The target was an HTH merR-type domain-containing protein from unclassified Candidatus Omnitrophota, possibly just one domain of it.

Target sequence: MSVLQLFMIKDVARLSGHSIYTLKFYLNLGLIKEVGRSPETRFRYFDDSTLERLSRIRAFRKQGKSLAEIQSLVADC

Starting nanobody, numbered straight along the chain: QVQLVESGGGLVQAGGSLRLSCAASGFTDPPIKMAWYRQAPGKEREWVAAIYVRVGLTKYADSVKGRFTISRDNAKNTVYLQMNSLKPEDTAVYYCYVLVDGSYWGQGTQVTVSA

The two are predicted to dock like this:
Amino acid sequence: MSVLQLFMIKDVARLSGHSIYTLKFYLNLGLIKEVGRSPETRFRYFDDSTLERLSRIRAFRKQGKSLAEIQSLVADC
Amino acid sequence: QVQLVESGGGLVQAGGSLRLSCAASGFTDPPIKMAWYRQAPGKEREWVAAIYVRVGLTKYADSVKGRFTISRDNAKNTVYLQMNSLKPEDTAVYYCYVLVDGSYWGQGTQVTVSA
């Protein structure tokens, strides 16, 4: 079992360079997903899989793909 | 195209040290993460250490904490793994990993630690 590096959304923003508003927008569209929530505080947690997903979204956007196209492409992963 | 060139592997006695290097090139955006993984004979590839480039955050697997140090040359996209107090259990092929616009892997460099 590889122990995940767990991140809050602010950490994801700092690590990836995306704004929190962009990350929340991507969450609402299902382009990224939390990996869990704290049972006590209900804060969302993320991990490296989120950073990997964001890198793929960036690559597809640089190719000129729409968010709808990207939504379909990342759902298969 | 993205290229990763590892170096610095070899044979060393237990208690010794090695320094691995990985020169990364061929991308225009800064990497998100650079890391080292390893694969021992008969085992799955496992994570060893990572550096999250934008903020300089370093993380280590429990098995190497206090013995290994990941670092990076700020002027170049070269990542290092300083391995001290090596044990036979550290014997593996070590792989460089870069996350930028996808995941990229090096070809690996052999590290062998003799008792």

All structures and outcomes here were computed, with each effect judged by comparing predicted interfaces, and nothing was measured.

## Leucine 99 to serine

With leucine 99 changed to serine, the complex was predicted to be less stable. Leu99, in the binder's CDR3, had rested against a target helix at Leu51, Glu52 and Ser55. Serine kept only a hydrogen bond to Glu52. The binder's Tyr97 and Val100 backbone also gained hydrogen bonds, to Glu52 and Ser55 respectively, but these apparently could not replace the lost nonpolar packing. The starting design remained the baseline.

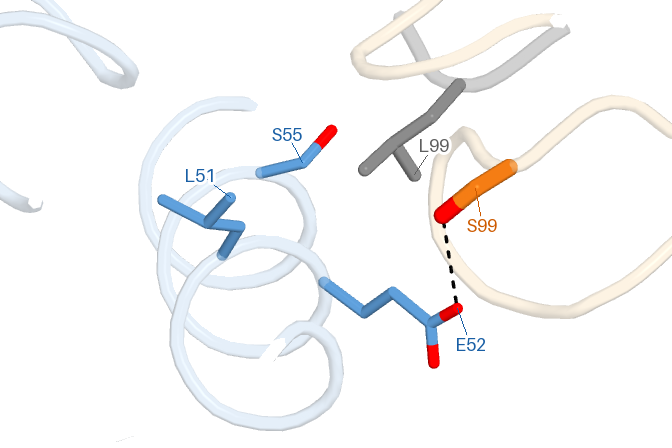
Leucine 99 to serine, with the old side chain in gray, the new one in orange and target residues Leu51, Glu52 and Ser55 in blue. Each close-up shows one of several predicted models, with close polar atoms joined by dashes; the discussion ignores those that don't recur across predictions.

## Proline 30 to isoleucine

For the proline 30 to isoleucine mutant, the predicted strength of binding grew. Pro30 in CDR1 had no steady contact with the target, and isoleucine only grazed the target's Arg58. The binder's Arg54 also ended up near Arg58, a pairing of like charges. These contacts don't explain the gain, though removing proline may have let the loop settle differently. This mutant became the baseline.

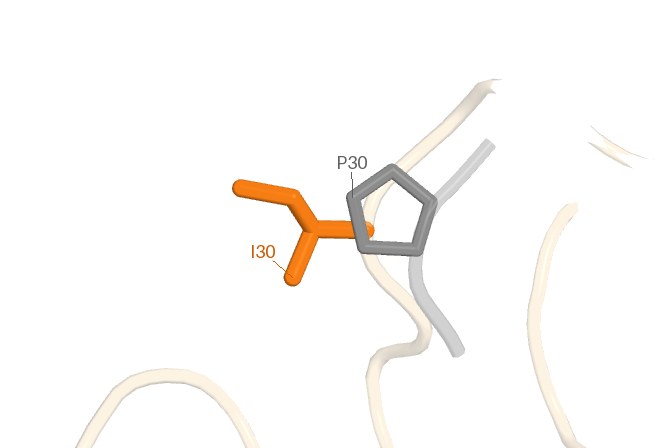
Proline 30 to isoleucine, with no target residue near enough to be drawn.

## Arginine 54 to glutamine

Changing arginine 54 to glutamine gave an interface predicted to bind far worse. Arg54 in CDR2 had hydrogen bonded to the backbone of the target's Ser16 and lain against Ser16 and Gly17. Glutamine removed the positive charge near the target's Arg58, yet the mutant could not be placed reliably on the target. This baseline seemed to depend on arginine's reach or hydrogen bonding, and Arg54 stayed.

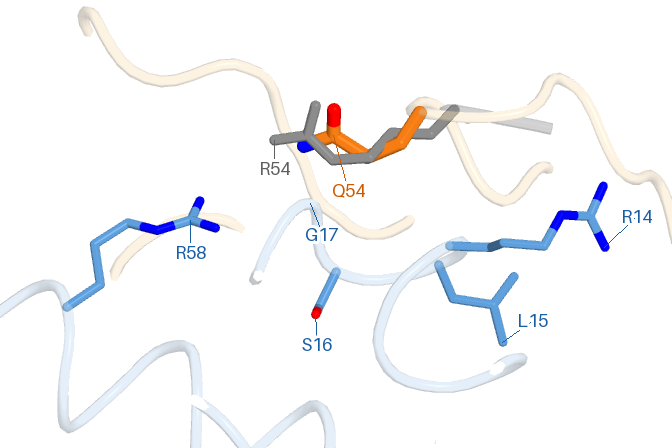
Arginine 54 to glutamine, beside target residues Arg14, Leu15, Ser16, Gly17 and Arg58.

## Tyrosine 52 to lysine

Once tyrosine 52 became lysine, the modelled complex was far less stable. Tyr52 in CDR2 had contacted the target's Phe7, Leu15, Asp48 and Leu51 and hydrogen bonded to Gln5 and Asp48. No trustworthy binding arrangement emerged with lysine. It could in principle pair with Asp48, but a flexible, charged chain was probably a poor substitute for a ring among those nonpolar residues. The change was dropped.

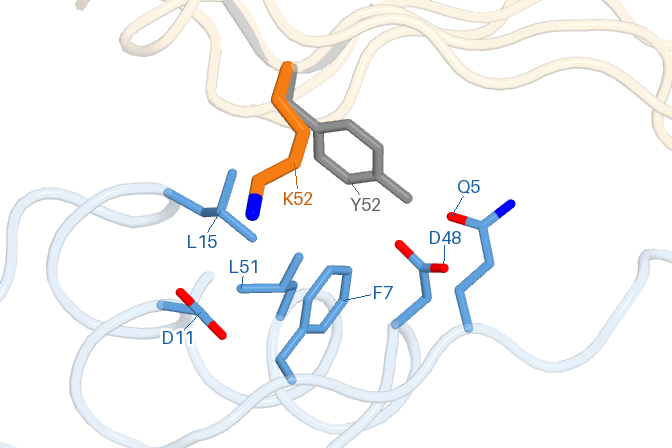
Tyrosine 52 to lysine, laid onto the earlier design's pose, with target residues Gln5, Phe7, Asp11, Leu15, Asp48 and Leu51.

## Isoleucine 32 to leucine

For the isoleucine 32 to leucine mutant, predicted binding stayed at about the same strength. Ile32 in CDR1 had touched the target's Leu51 and Ser55, whereas leucine touched Ser16 and Ser55. The two side chains are equally large and both nonpolar, so this looked like an even trade of neighbors. The baseline kept Ile32.

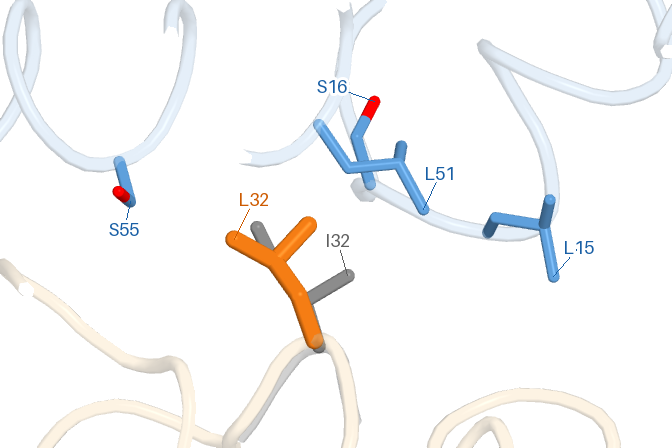
Isoleucine 32 to leucine, near target residues Leu15, Ser16, Leu51 and Ser55.

## Leucine 99 to lysine

With leucine 99 changed to lysine, the interface was expected to bind far worse. Leucine's fit against the target's Leu51, Glu52 and Ser55 gave way to a complex too uncertain to interpret. The nearby Glu52 might have seemed a good partner for lysine, but taken with the serine mutant, the result suggested that this position needed nonpolar bulk. Leu99 stayed.

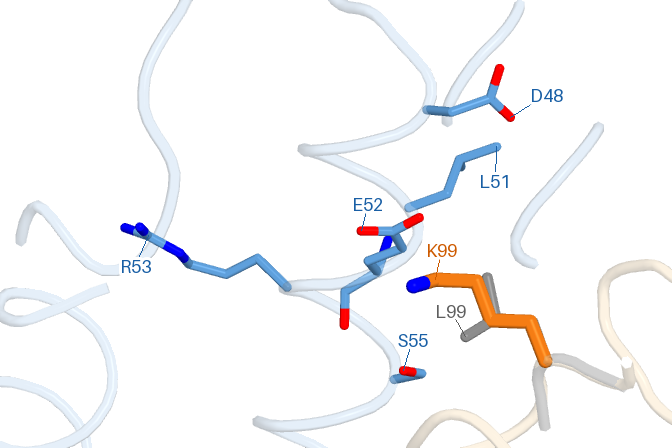
Leucine 99 to lysine, superimposed on the earlier design's pose, with target residues Asp48, Leu51, Glu52, Arg53 and Ser55.

## Tyrosine 52 to phenylalanine

Replacing tyrosine 52 with phenylalanine made the predicted complex less stable. The ring still met the target's Phe7 and Leu15, but the hydrogen bonds to Gln5 and Asp48 went, along with the packing against Asp48 and Leu51. The binder's Ile32 also shifted from the target's Ser55 to Ser16. Since phenylalanine lacks only the hydroxyl, that group likely helped seat the ring. The baseline kept tyrosine.

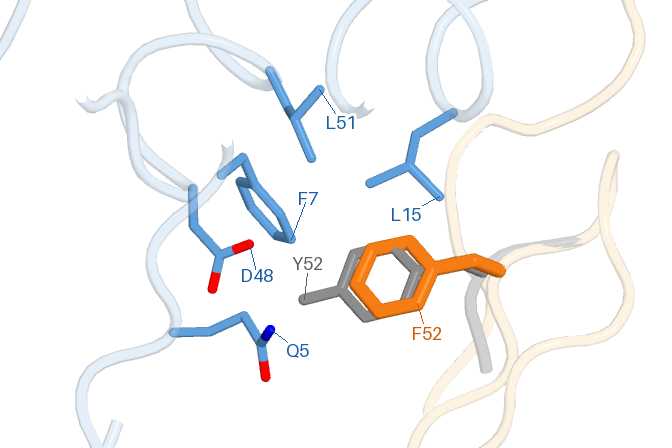
Tyrosine 52 to phenylalanine, among target residues Gln5, Phe7, Leu15, Asp48 and Leu51.

## Arginine 54 to isoleucine

For the arginine 54 to isoleucine mutant, the computed strength of binding shrank sharply. Isoleucine still touched the target's Ser16, but lost the hydrogen bond to its backbone and the contact with Gly17. A new contact between the binder's framework Trp47 and the target's Val3 did not compensate. As with glutamine, a shorter, uncharged side chain seemed unable to do arginine's job in this baseline, so the change was discarded.

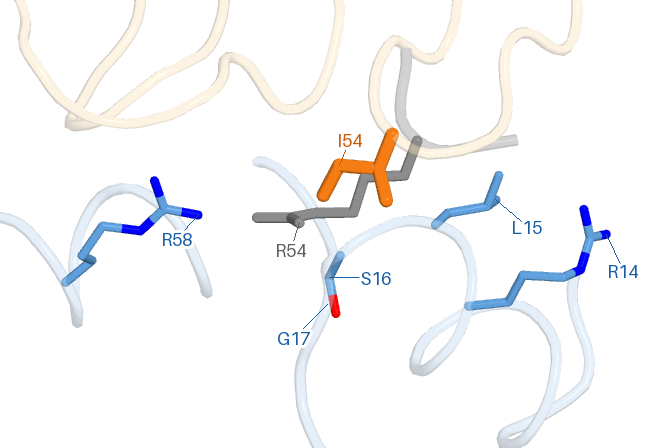
Arginine 54 to isoleucine, next to target residues Arg14, Leu15, Ser16, Gly17 and Arg58.

## Valine 55 to arginine

Changing valine 55 to arginine produced an interface predicted to bind much worse. Val55 in CDR2 had leaned on the target's Arg14. The new arginine reached Leu15 as well, but brought its positive charge close to that of Arg14. Repulsion probably outweighed the added contact, and the baseline was unchanged.

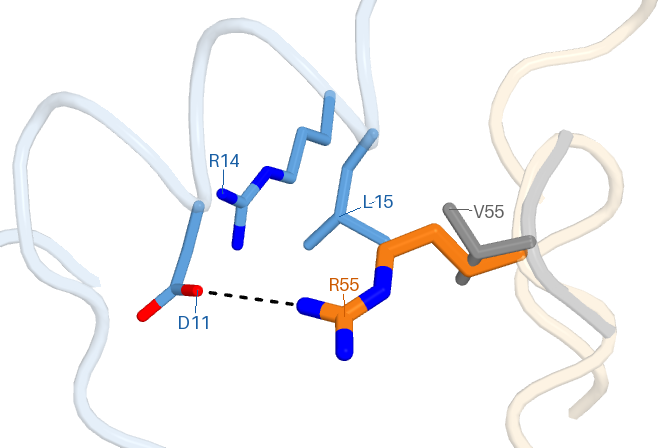
Valine 55 to arginine, with target residues Asp11, Arg14 and Leu15.

## Isoleucine 32 to methionine

With isoleucine 32 changed to methionine, the modelled complex was about as stable as before. Methionine kept the contacts with the target's Leu51 and Ser55 and extended to Ser16 and Leu54. Touching more of the target was not enough, perhaps because holding a flexible side chain still has its own cost. The change was not carried forward.

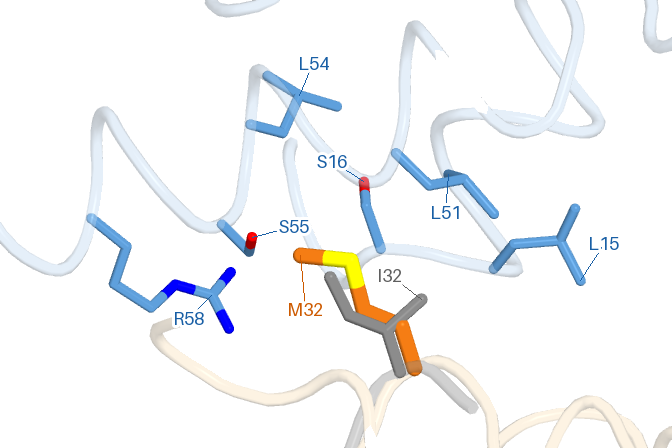
Isoleucine 32 to methionine, among target residues Leu15, Ser16, Leu51, Leu54, Ser55 and Arg58.

## Isoleucine 32 to tyrosine

For the isoleucine 32 to tyrosine mutant, predicted binding grew stronger. Tyrosine covered the same target residues as methionine had (Ser16, Leu51, Leu54 and Ser55), and also lay against Arg58 and hydrogen bonded to it.

The surrounding loops engaged that arginine too. The binder's Asp29 came against it, the backbones of Ile30 and Val100 hydrogen bonded to it, and the binder's Arg54 no longer sat close to its charge. A rigid ring with a polar tip plausibly filled the site while organizing Arg58, which leucine and methionine had not done. This mutant became the baseline.

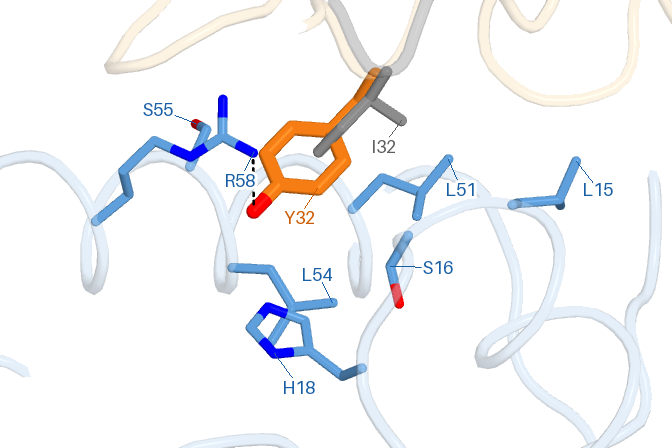
Isoleucine 32 to tyrosine, with target residues Leu15, Ser16, His18, Leu51, Leu54, Ser55 and Arg58.

## Lysine 59 to glutamate

After lysine 59 was changed to glutamate, the interface was predicted to bind worse. Lys59 in CDR2 had lain along the target's Gln5 and hydrogen bonded to it, while the shorter glutamate hardly reached it. The lost contact may account for the drop, although the charge was reversed at the same time and the two effects could not be separated. Lys59 stayed.

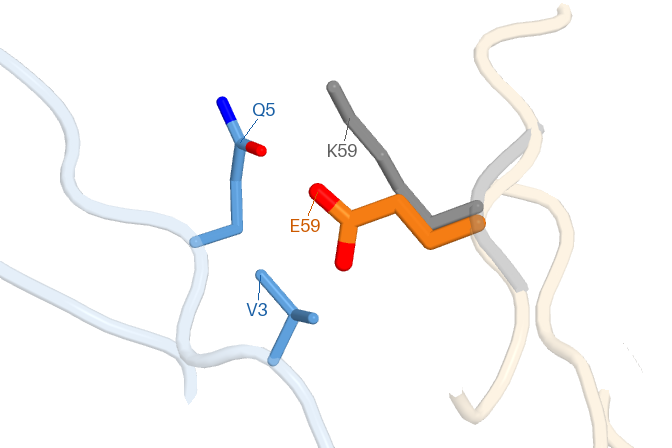
Lysine 59 to glutamate, near target residues Val3 and Gln5.

## Valine 55 to leucine

When valine 55 became leucine, the predicted complex was more stable. Valine had touched only the target's Arg14, whereas leucine spread across Phe7, Asp11, Arg14 and Leu15. It apparently supplied extra reach without the charge that arginine had brought.

Neighboring contacts rearranged as well. The binder's Tyr32 gained the target's Leu15, Trp47 gained Leu4, and Tyr52 gave up Leu15 while settling against Gln5. The binder's Arg54 left Gly17, and Lys59 lost its hydrogen bond to Gln5, so that bond was evidently dispensable here. This mutant became the baseline.

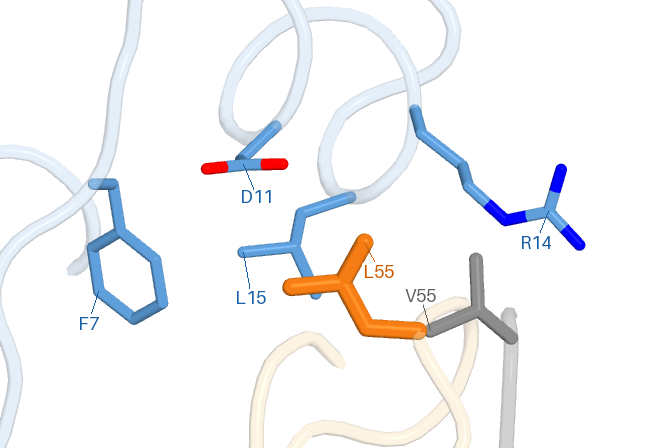
Valine 55 to leucine, against target residues Phe7, Asp11, Arg14 and Leu15.

## Isoleucine 30 to methionine

For the isoleucine 30 to methionine mutant, the expected strength of binding was essentially unchanged. Isoleucine had only brushed the target's Arg58, and methionine hydrogen bonded to it through the backbone, which needs no particular side chain. That fitted the idea that the earlier gain here came from losing proline. The baseline kept Ile30.

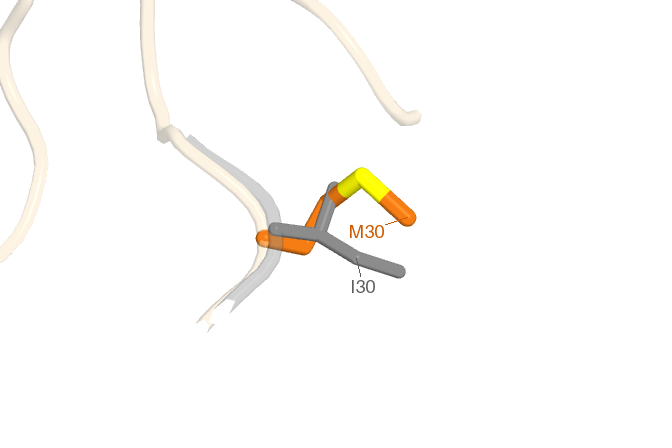
Isoleucine 30 to methionine, with no target residue within drawing distance.

## Aspartate 29 to glutamate

With aspartate 29 changed to glutamate, the modelled interface bound about as well as before. Either acid at this CDR1 position rested against the target's Arg58 and formed a salt bridge with Lys62. Those long, flexible partners could presumably accommodate the extra methylene. Asp29 was retained.

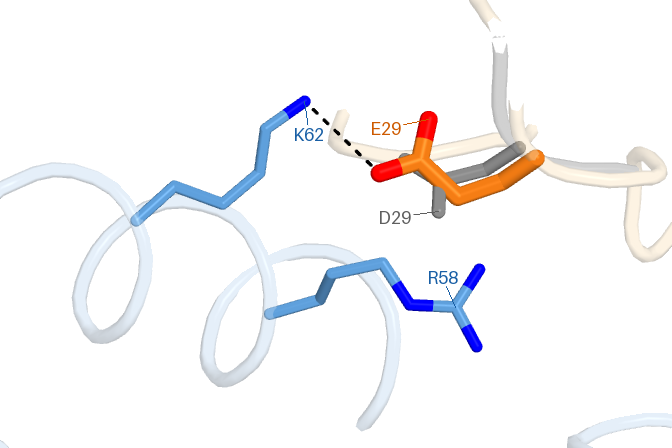
Aspartate 29 to glutamate, with target residues Arg58 and Lys62.

## Tyrosine 32 to glutamine

Changing tyrosine 32 to glutamine left the computed complex less stable. Glutamine still touched the target's Leu15, Ser16 and Leu51 and found a hydrogen bond to the Leu51 backbone, but it lost Leu54, Ser55 and Arg58. Elsewhere in the binder, Tyr52 regained Leu15, while Asp29 lost Arg58, Leu99 lost Ser55 and Arg54 lost its hydrogen bond to the Arg14 backbone. The ring seemed to have been supporting contacts well beyond its own, and Tyr32 stayed.

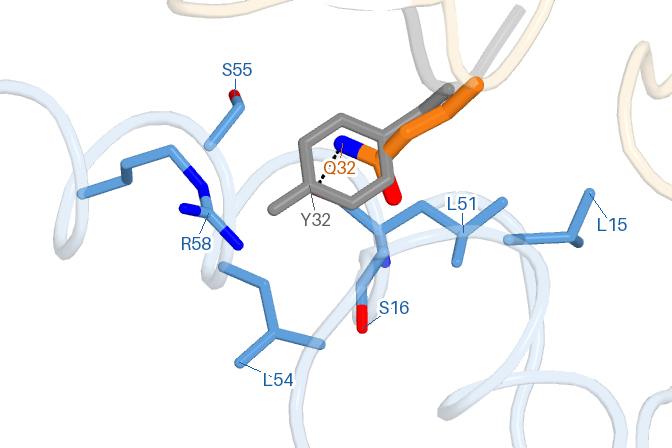
Tyrosine 32 to glutamine, among target residues Leu15, Ser16, Leu51, Leu54, Ser55 and Arg58.

## Tyrosine 52 to arginine

For the tyrosine 52 to arginine mutant, predicted binding weakened greatly. In this baseline, Tyr52 contacted the target's Leu4, Gln5, Phe7, Asp48 and Leu51, with a hydrogen bond to Asp48. With arginine, as with lysine, the binder found no dependable position. A positive charge near Asp48 again appeared unable to replace the ring and its hydroxyl, so the change was dropped.

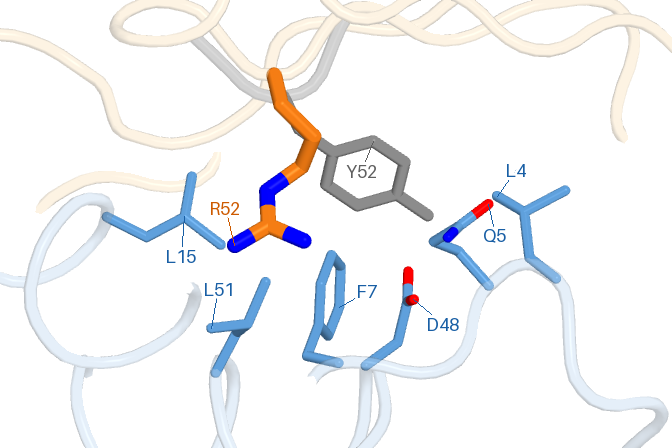
Tyrosine 52 to arginine, overlaid on the earlier design's pose, with target residues Leu4, Gln5, Phe7, Leu15, Asp48 and Leu51.

## Arginine 54 to glutamine in the later baseline

This time, changing arginine 54 to glutamine gave an interface predicted to bind about the same. Arg54 now hydrogen bonded to the backbone of the target's Arg14 and touched Arg14 and Leu15. Glutamine kept the Leu15 contact and used its own backbone to hydrogen bond to Arg14.

The same change had been very costly before the binder acquired Tyr32 and Leu55. Together they may have anchored it well enough to make arginine optional, though neither was isolated as the cause. The baseline kept Arg54.

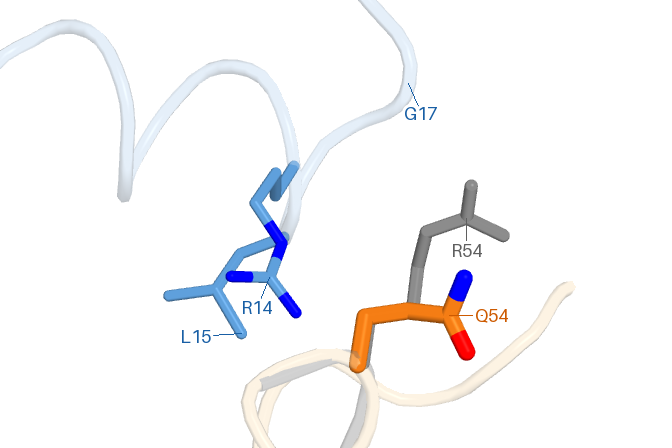
Arginine 54 to glutamine in the later baseline, with target residues Arg14, Leu15 and Gly17.

## The best design and what the target wanted

The best design carried three changes: proline 30 to isoleucine, isoleucine 32 to tyrosine and valine 55 to leucine. It was predicted to bind far better than the start, with a confidently modelled interface.

Final sequence: QVQLVESGGGLVQAGGSLRLSCAASGFTDIPYKMAWYRQAPGKEREWVAAIYVRLGLTKYADSVKGRFTISRDNAKNTVYLQMNSLKPEDTAVYYCYVLVDGSYWGQGTQVTVSA

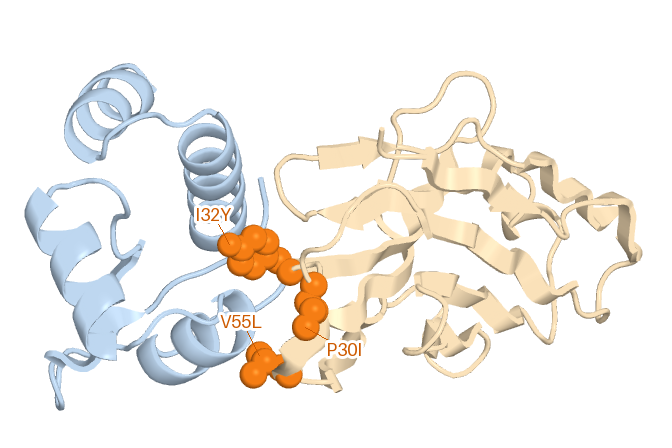
The whole final complex, with the target in pale blue, the binder in pale orange and the side chains that differ from the start as orange spheres.

The predictions favored a binder built around two tyrosines and two leucines. Tyr32 spanned the target's helical surface from Leu15 and Ser16 to Arg58, and Tyr52 covered Phe7 and Leu51 while hydrogen bonding to Asp48. Leu55 filled the patch between the target's Phe7 and Arg14, and Leu99 lay along Leu51, Glu52 and Ser55.

Around that core, the models paired opposite charges. An acid at binder position 29, either aspartate or glutamate, met the target's Lys62. The binder's Asp101 also bridged to Lys62 and its Lys33 to Asp48, though neither was varied. Position 30 did equally well with isoleucine or methionine, and position 54 tolerated glutamine only in the later baseline.

The predictions argued against positive side chains at binder positions 52, 55 and 99, even with a target acid nearby. They also disfavored proline at 30, glutamine at 32, glutamate at 59, serine at 99 and removing the Tyr52 hydroxyl. Where a new hydrogen bond came at the expense of a well-fitted ring or nonpolar side chain, predicted binding was weaker.